Student: How does a small helical protein grip a site that mixes oily side chains, glycine-rich loops and charged groups, when burying a polar atom means stripping away its water? The target is geranylgeranylglyceryl phosphate synthase.

Target sequence: MRGRVKNYILEKIREHGAIHMTLIDPEKTTPEVAARIAREVAEAGTSAIMVGGSIGVSEAMTDEVVLAIKRSTEVPVILFPGSPTALSRHADAVWFLSVLNSQNPYFITGAQMQGAPIVKRYGLEVLPLGYIIVGEGGAVSIVSYTRPLPFAKPEVVAAYALAAEYMGFQFVYLEGGSGGEPVPPKIVKMVKGVTTLPLIVGGGIRSPEVAKELAKAGADIIVTGTIVEESENIRETIGRIVRATREGALERSRE

Starting 65-residue minibinder: SSDLQEEFKELWEEVYEKAMSDDDDGPEILAEAQSMFFALMGAEKNGEDEDEVLEEFIKELKKLL

Structure prediction before any mutation:
């Protein structure tokens, strides 16, 4: 079925108002730990597992982590790719993203040109994603050559998101840059007001209260990482964020 | 720290220039650089210490030279 993961995501957003996804770093875990974490966060209400955000991980290790996750839960596994060595043919889909506010075309089409034949060969479902880094400076901007998008100019962020829709992207992702600050709700609200695309927000989201504010402002998908500690609190921690995300979306719908 | 960010920036620029000029190893070097971008975004989501992440990246970038 074409677009199976995309349709699942849209249906979950319709069902819950807004959803949560968990990012697992394959370098920071083992297949056994990743399987346990994936089961726990899925039971706590995360709608999909994203795998990526690491360096120095072979395809073989990524495959082992992806397969272990898929054996432990039914939610989709979506690659958050970095390099060909981080791809897995066993995943359900891939976030095929361009860093829209990069000043270096490698991060817009170059890496994408290198990855596209591999994604096709693996038969992965492609989720075209317009990725916008909001904020100033830091290591992220150094690596990706990002144009600063200050919090004081939400209309510029919204223009990037609208351009992404016109260019044929299917999702928009607003990422808070270095420094630990989440994207302000004001920016989320303005972006949601100009695009029809599902809106993902990540970076700096460390509490249920922040997740709720972002979902209330218009985020359809909240992305957080996980702490790979063996504490039983990962289920409760993610559950509180999932609940807050859904509550924020409910408050938005009543306004 | 500002000192670590400056060291990282200078090293990254050197690796990037090598990648753009090297037909044999360039594509692989650029793929590693893309991996660093995503690893930074993942570390941010996990609340990892930025200086520790930058020290690791500096170590990895030196291997590409």
């Amino acid at each position: 079925m074409r677009g199976r993961v995309k349709n699942y995501i849209l249906e979950k957003i319709r069902e819950h108002g807004a959803i949560h996804m968990t990012l697992i770093d394959p370098e920071k875990t083992t297949p056994e730990v990743a399987a346990r974490i994936a089961r726990e966060v899925a039971e706590a209400g995360t709608s999909a597992i994203m795998v990526g955000g690491s360096i120095g991980v072979s395809e073989a290790m990524t495959d082992e982590v992806v397969l272990a996750i898929k054996r432990s839960t039914e939610v989709p596994v979506i690659l958050f790719p970095g390099s060909p060595t981080a791809l897995s043919r066993h995943a359900d889909a891939v976030w095929f993203l361009s860093v829209l506010n990069s000043q270096n075309p490698y991060f817009i089409t170059g890496a994408q040109m290198q990855g596209a034949p591999i994604v096709k060969r693996y038969g992965l479902e492609v989720l075209p994603l317009g990725y916008i880094i909001v904020g100033e400076g830091g290591a992220v901007s150094i690596v990706s050559y990002t144009r600063p998008l200050p919090f004081a100019k939400p209309e510029v962020v919204a223009a990037y998101a609208l351009a992404a829709e016109y260019m044929g992207f299917q999702f928009v992702y607003l990422e808070g840059g270095s420094g630990g600050e989440p994207v302000p709700p004001k920016i989320v609200k303005m972006v949601k007001g100009v695009t029809t695309l599902p809106l993902i927000v990540g970076g700096g989201i460390r509490s249920p209260e922040v997740a709720k504010e972002l979902a209330k402002a218009g985020a359809d998908i909240i992305v957080t990482g996980t702490i790979v500690e063996e504490s039983e609190n990962i289920r409760e921690t993610i559950g509180r964020i999932v609940r807050a995300t859904r509550e924020g979306a409910l408050e938005r719908s009543r306004e | 720290s500002s000192d670590l960010q400056e060291e990282f920036k200078e090293l990254w620029e050197e690796v990037y220039e090598k990648a753009m000029s090297d037909d044999d190893d360039g594509p692989e070097i650029l793929a590693e650089a893309q991996s660093m971008f995503f690893a930074l975004m993942g570390a941010e989501k996990n609340g990892e210490d930025e200086d520790e992440v930058l020290e690791e990246f500096i170590k990895e970038l030196k291997k590409l030279l």

Tutor: Every structure and outcome here is a model's prediction, not a measurement. Each step mutates the binder and is compared with the running best. That is initially the starting design, which the model cannot place reliably on the target.

Student: Step 1 makes Q34M and F37L in helix 2 and E48G in a loop. Is this variant predicted to bind worse than the running best?

Tutor: Yes, worse, so it is dropped. Neither design has a dependable placement, so contacts cannot tell us why.

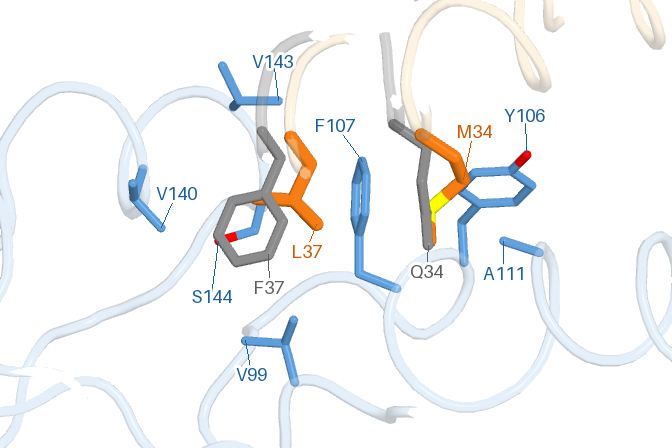
F37L and Q34M near target Val99, Tyr106 and Phe107, with old side chains gray, new ones orange and target residues blue. In every panel, a dashed line is a polar contact in that particular model; the discussion ignores those that don't recur across predictions.

Student: Step 2 pairs Q34M with G42S, also in helix 2. Does that damage the predicted interface?

Tutor: No, binding likely stays about level. The binder still has no settled position, and the starting design stays.

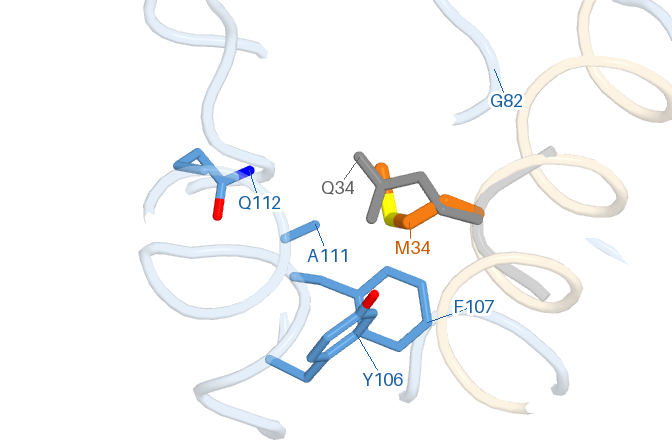
Q34M with target Gly82, Tyr106 and Phe107.

Student: Step 3 makes Y16F and M20F in helix 1. True or false: predicted binding weakens.

Tutor: False; it is roughly equal. Making this helix more oily yields no clear placement, and neither mutation is kept.

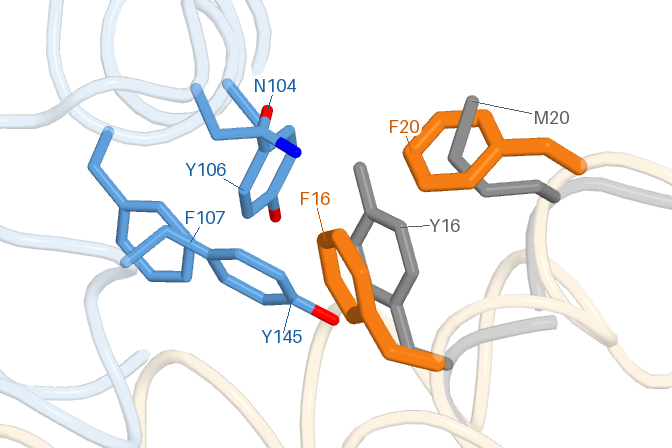
Y16F and M20F with target Asn104, Tyr106, Phe107 and Tyr145.

Student: What is the expected outcome of step 4, K45A in helix 2?

Tutor: Likely comparable, so it is set aside. Removing this charge leaves the binder's position just as uncertain.

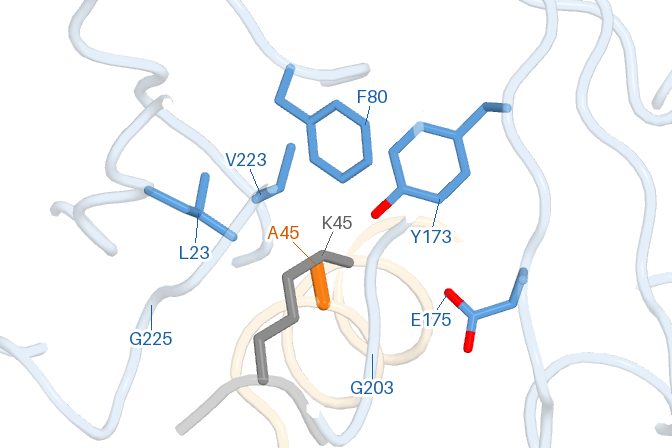
K45A with target Leu23, Tyr173 and Glu175.

Student: Step 5 combines Q34M, F38G and E44S, all in helix 2 and without known contacts. Is predicted binding worse?

Tutor: No, it's better, and this becomes the running best, now with a credible placement. Met34 rests against target Ser83, Tyr106 and Phe107, while Gly38 just grazes target Gly53 and Gly82. Ser44 hydrogen-bonds to target Glu175, sits against Gly177 and makes a backbone hydrogen bond with Gly204.

Plausibly, losing the phenylalanine lets the helix approach the target's loops, and losing the glutamate avoids repulsion from Glu175. Q34M did not suffice in earlier combinations, but the credit here cannot be divided.

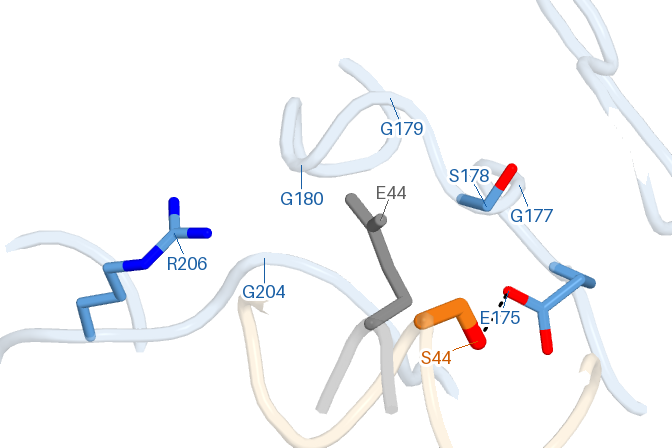
E44S with target Glu175, Gly177 and Gly204.

Student: Binder Asn46, in helix 2, hydrogen-bonds to the backbone of target Thr226. Does step 6, N46Q, harm the modelled interface?

Tutor: No, binding likely holds. The longer amide keeps that bond, adds bonds to the target's Thr226 side chain and Leu23 backbone, and touches Gly225. Those gains may only offset the cost of desolvating and ordering it. Asn46 stays.

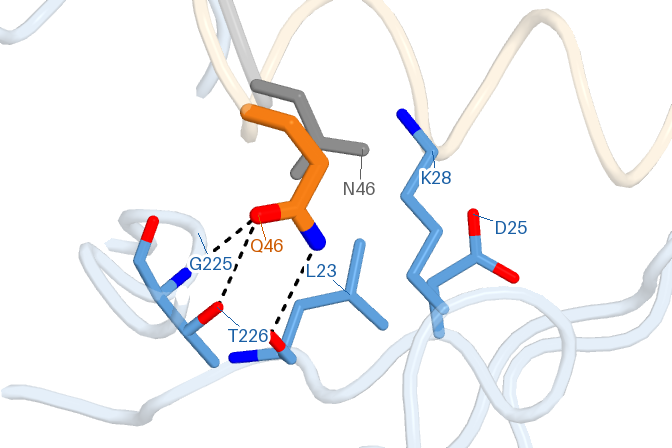
N46Q with target Leu23, Gly225 and Thr226.

Student: Step 7 makes Y16F, F37Y and E48I. Tyr16 hydrogen-bonds to target Asn104 and touches Tyr145. Phe37 nestles among target Gly82, Val99, Phe107, Val140, Val143 and Ser144, and Glu48 forms a salt bridge with target Lys28. True or false: predicted binding weakens.

Tutor: True, and greatly. The placement becomes unreliable, and the set is discarded. A hydroxyl in a largely oily pocket could be costly, as could losing the salt bridge, but neither is isolated.

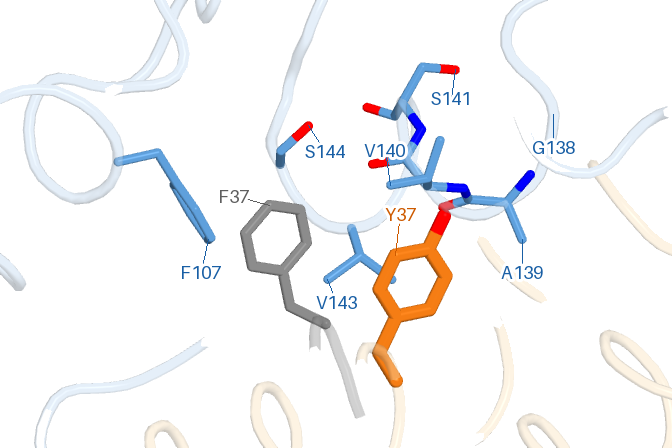
F37Y laid onto the earlier design's pose, with target Phe107, Val140, Val143 and Ser144.

Student: Step 8 makes E13W, L40F and G47T. Glu13, in helix 1, brushes target Tyr145. Leu40, in helix 2, lies against target Ala139, Val140 and Val143, and the backbone of loop residue Gly47 hydrogen-bonds to target Arg206. What is expected?

Tutor: Likely severely impaired, with no dependable placement, so none is kept. All three add bulk. Phenylalanine may overfill the leucine's space, or threonine may resist a turn that glycine makes easily.

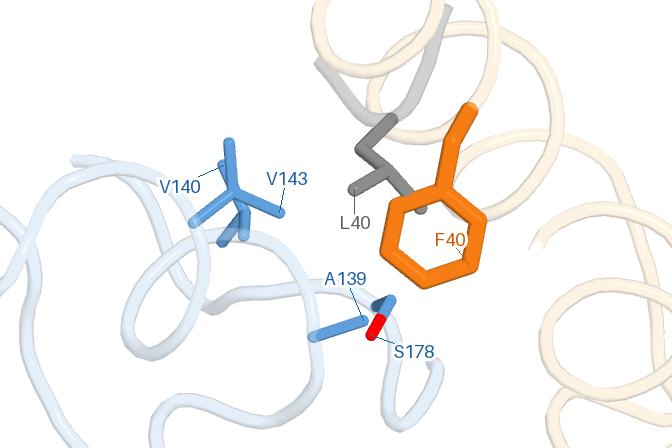
L40F laid onto the earlier design's pose, with target Ala139, Val140 and Val143.

Student: Binder Met36, in helix 2, leans on target Ile55. Is step 9, M36K, predicted to bind worse?

Tutor: Yes, far worse, and Met36 stays. This mutation alone leaves the model unsure where the binder sits. Isoleucine offers lysine's charge no partner, so an oily neighbour probably suits it better.

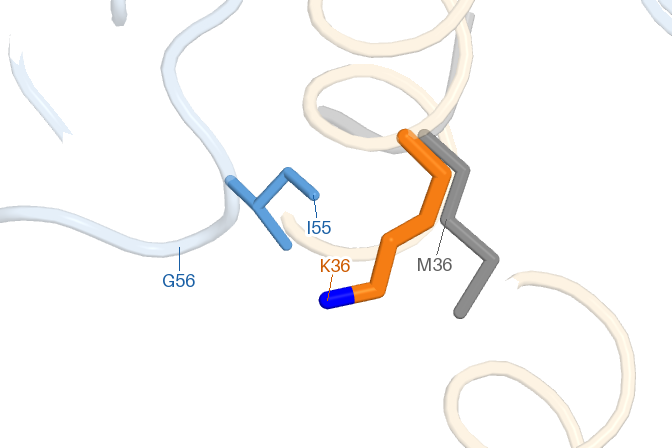
M36K with target Ile55 and Gly56.

Student: Step 10 revisits K45A. Lys45 now touches target Leu23, Tyr173 and Gly202, hydrogen-bonds to Tyr173 and forms a salt bridge with Glu175. Does the predicted interface suffer?

Tutor: No, it likely benefits, and K45A joins the running best. Ala45 still touches target Leu23 and makes a backbone hydrogen bond with Gly225. Binder Ser44 gains a bond to the target's Gly177 backbone, and binder Met20 reaches target Tyr106.

Burying the long, charged lysine may cost more than its salt bridge repays. In step 4, there was presumably no settled interface for alanine to improve.

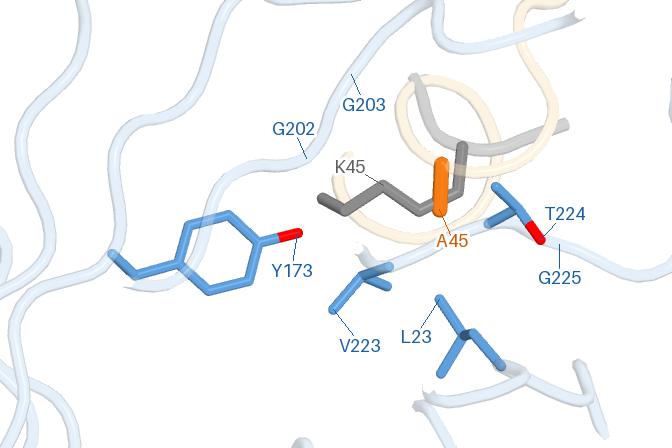
K45A with target Leu23, Tyr173 and Gly225.

Student: Step 11 is M20F, at that contact with target Tyr106. True or false: the variant is predicted to bind less tightly.

Tutor: False; binding is roughly equal. Phenylalanine meets the same tyrosine and nothing new, suggesting either oily side chain serves. Met20 remains.

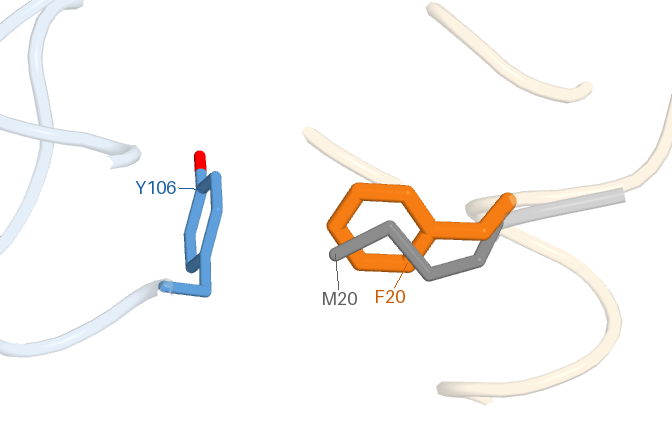
M20F with target Tyr106.

Student: Step 12 makes F37L, G42W and G47Q. Phe37 occupies the pocket around target Val99 and Val140, Gly42 skims target Leu23, and Gly47 bonds to target Arg206. What is the expected result?

Tutor: Likely much impaired. No trustworthy placement survives, and all three are dropped. Leucine may underfill the pocket, tryptophan may find no room, or the loop may need its glycine.

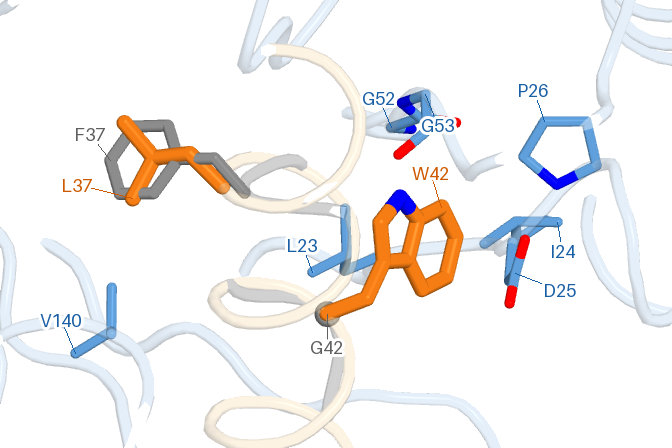
F37L and G42W with target Leu23, Asp25, Gly52, Gly53 and Val140.

Student: Step 13 pairs M34H with F37Y. Met34 contacts target Ser83, Tyr106 and Phe107, and Phe37 sits in its pocket. Is predicted binding worse?

Tutor: Yes, far worse, with the placement again in doubt, so the running best stands. Both mutations put polar atoms against mostly nonpolar surface. F37Y also featured in step 7, which makes it suspect, though it is never tested alone.

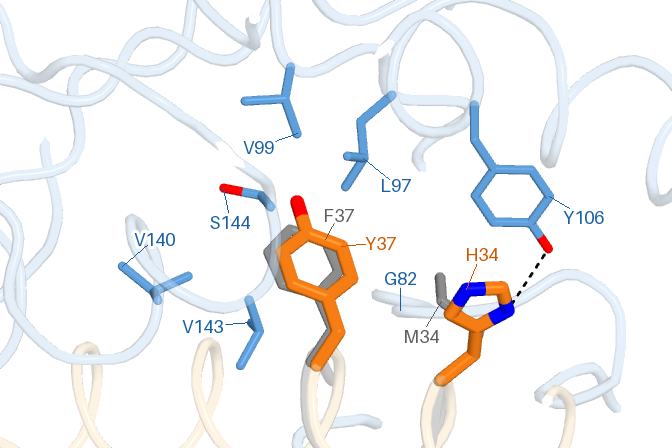
F37Y and M34H with target Val99, Tyr106, Val140 and Val143.

Student: Step 14 is E13L, where the glutamate only brushes target Tyr145. Does it hurt the modelled interface?

Tutor: Yes, binding likely suffers, and Glu13 stays. Leucine makes fuller contact with Tyr145, but binder Met20 loses target Tyr106. Helix 1 may shift, though the contacts don't fully explain the result.

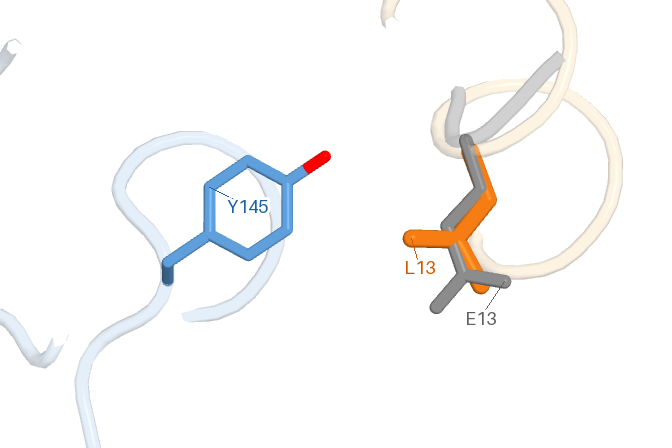
E13L with target Tyr145.

Student: Step 15 makes L30D and M34F in helix 2. Both old residues touch target Tyr106, and Met34 also meets Ser83 and Phe107. True or false: predicted binding drops.

Tutor: True, steeply, and the model can no longer position the binder reliably. Aspartate brings charge to an aromatic patch, while rigid phenylalanine may not fit where methionine bends. Either could be responsible, and neither is kept.

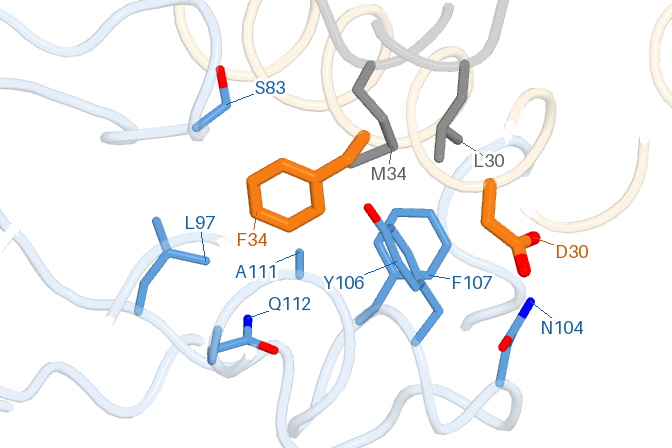
M34F and L30D with target Ser83, Tyr106 and Phe107.

Student: Binder Ala39, in helix 2, touches target Ile55 and makes a backbone hydrogen bond with Gly53. What is expected from step 16, A39Y?

Tutor: Likely impaired, so Ala39 stays. Tyrosine contacts target Lys28, Ser54 and Ile55 and hydrogen-bonds to Lys28, but the backbone bond disappears. The ring may hold the helix away from that loop.

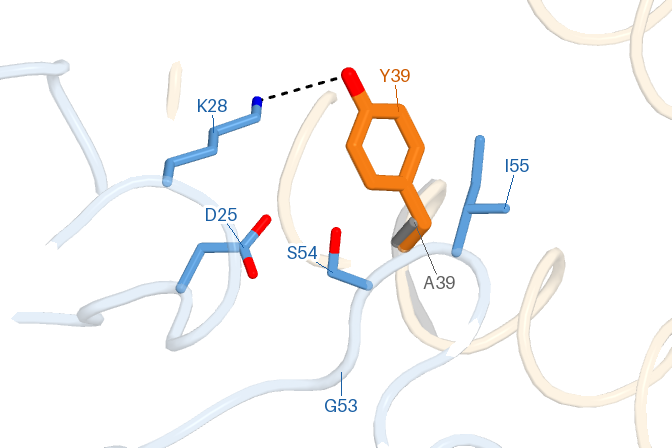
A39Y with target Lys28, Gly53, Ser54 and Ile55.

Student: Step 17 combines Y16F and G42S. Tyr16 bonds to target Asn104 and touches Tyr145, while Gly42 skims target Leu23. Is the variant predicted to bind worse?

Tutor: No, it's better, and both enter the running best. Phe16 gives up the hydrogen bond and lies among target Tyr106, Phe107 and Tyr145. Ser42 lightly touches target Leu23, Asp25, Gly52 and Gly53. Binder Ser35 gains a hydrogen bond to target Thr85, binder Ser44 gains one to the target's Ser178 backbone, and binder Ala39 meets target Ser54, although Met20 leaves Tyr106.

Dropping the hydroxyl may let the ring settle into the aromatic cluster, and serine may steady the helix, but their shares are unknown. Their earlier appearances were all in designs with no reliable placement, which may have masked any benefit.

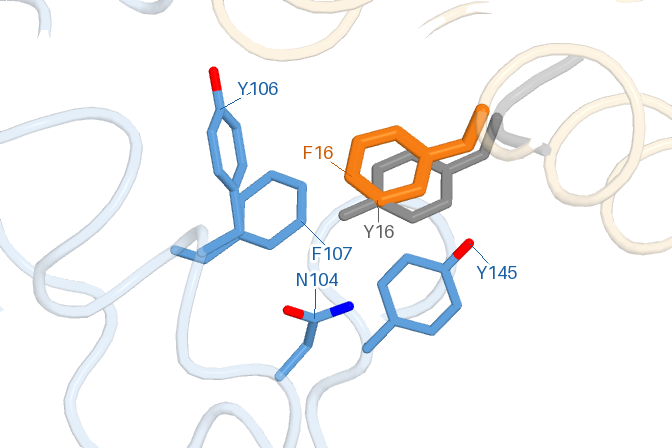
Y16F with target Asn104, Tyr106, Phe107 and Tyr145.

Student: Step 18 makes G38N and M41I in helix 2. Gly38 grazes target Gly53 and Gly82, and Met41 rests against target Phe80, Leu97 and Tyr131. Is the predicted interface damaged?

Tutor: Yes, binding likely suffers, so both are dropped. Asn38 touches target Gly53 and Pro81 and hydrogen-bonds to Ser83 and Thr85. Ile41 keeps target Phe80 and Tyr131 but trades Leu97 for Pro81. Despite small gains elsewhere, binder Phe37 and Leu40 both lose target Val140, and binder Glu48 loses its backbone bond to target Gly179. Added bulk at 38 or branching at 41 may displace the helix.

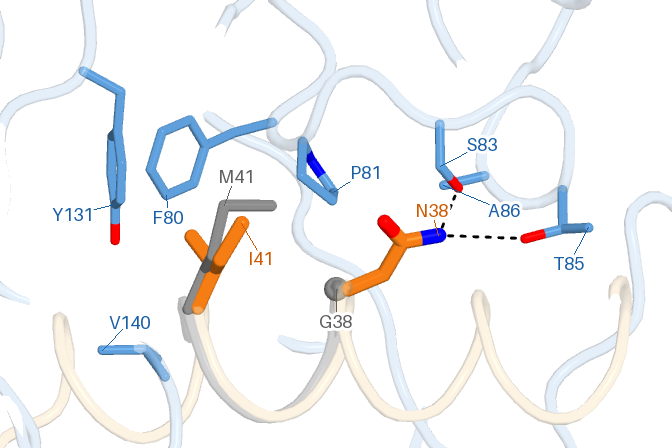
M41I and G38N with target Phe80, Pro81, Ser83, Thr85 and Tyr131.

Student: Which design comes out best overall?

Tutor: The one from step 17, carrying Y16F, Q34M, F38G, G42S, E44S and K45A. It is predicted to bind far better than the start, with a confidently modelled interface.

Final sequence: SSDLQEEFKELWEEVFEKAMSDDDDGPEILAEAMSMFGALMSASANGEDEDEVLEEFIKELKKLL

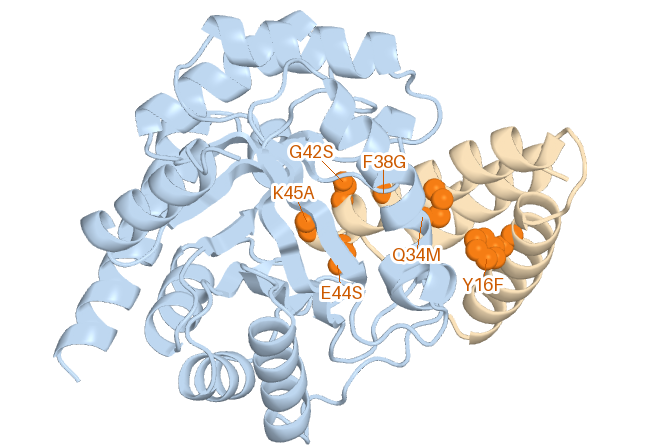
The whole final complex, with the target pale blue, the binder pale orange and side chains that differ from the start as orange spheres.

Student: So what does this target want from a binder?

Tutor: The predictions favor an oily face on helix 2. Binder Phe37 and Leu40 meet the surface around target Val140 and Val143, Met41 meets Phe80, Leu97 and Tyr131, and Met36 covers Ile55. Binder Leu30 and Met34, with Phe16 from helix 1, engage the aromatic patch around target Tyr106. Binder Phe8 and Trp12, never varied, extend the contact around target Val143.

Where the helix passes close to the target, they favor small residues: Gly38, Ala39, Ser42, Ser44 and Ala45. Polar groups fit where they have partners, as with binder Ser44 and target Glu175, or binder Glu48 and target Lys28.

They disfavor lysine at 36 or 45 and tyrosine at 39. Less certainly, since these changes came in groups, they argue against polar groups at 30, 34 and 37, extra bulk at 38 and 40, a large ring at 42, and replacing Gly47. Throughout, a close fit appears to matter more than added contacts.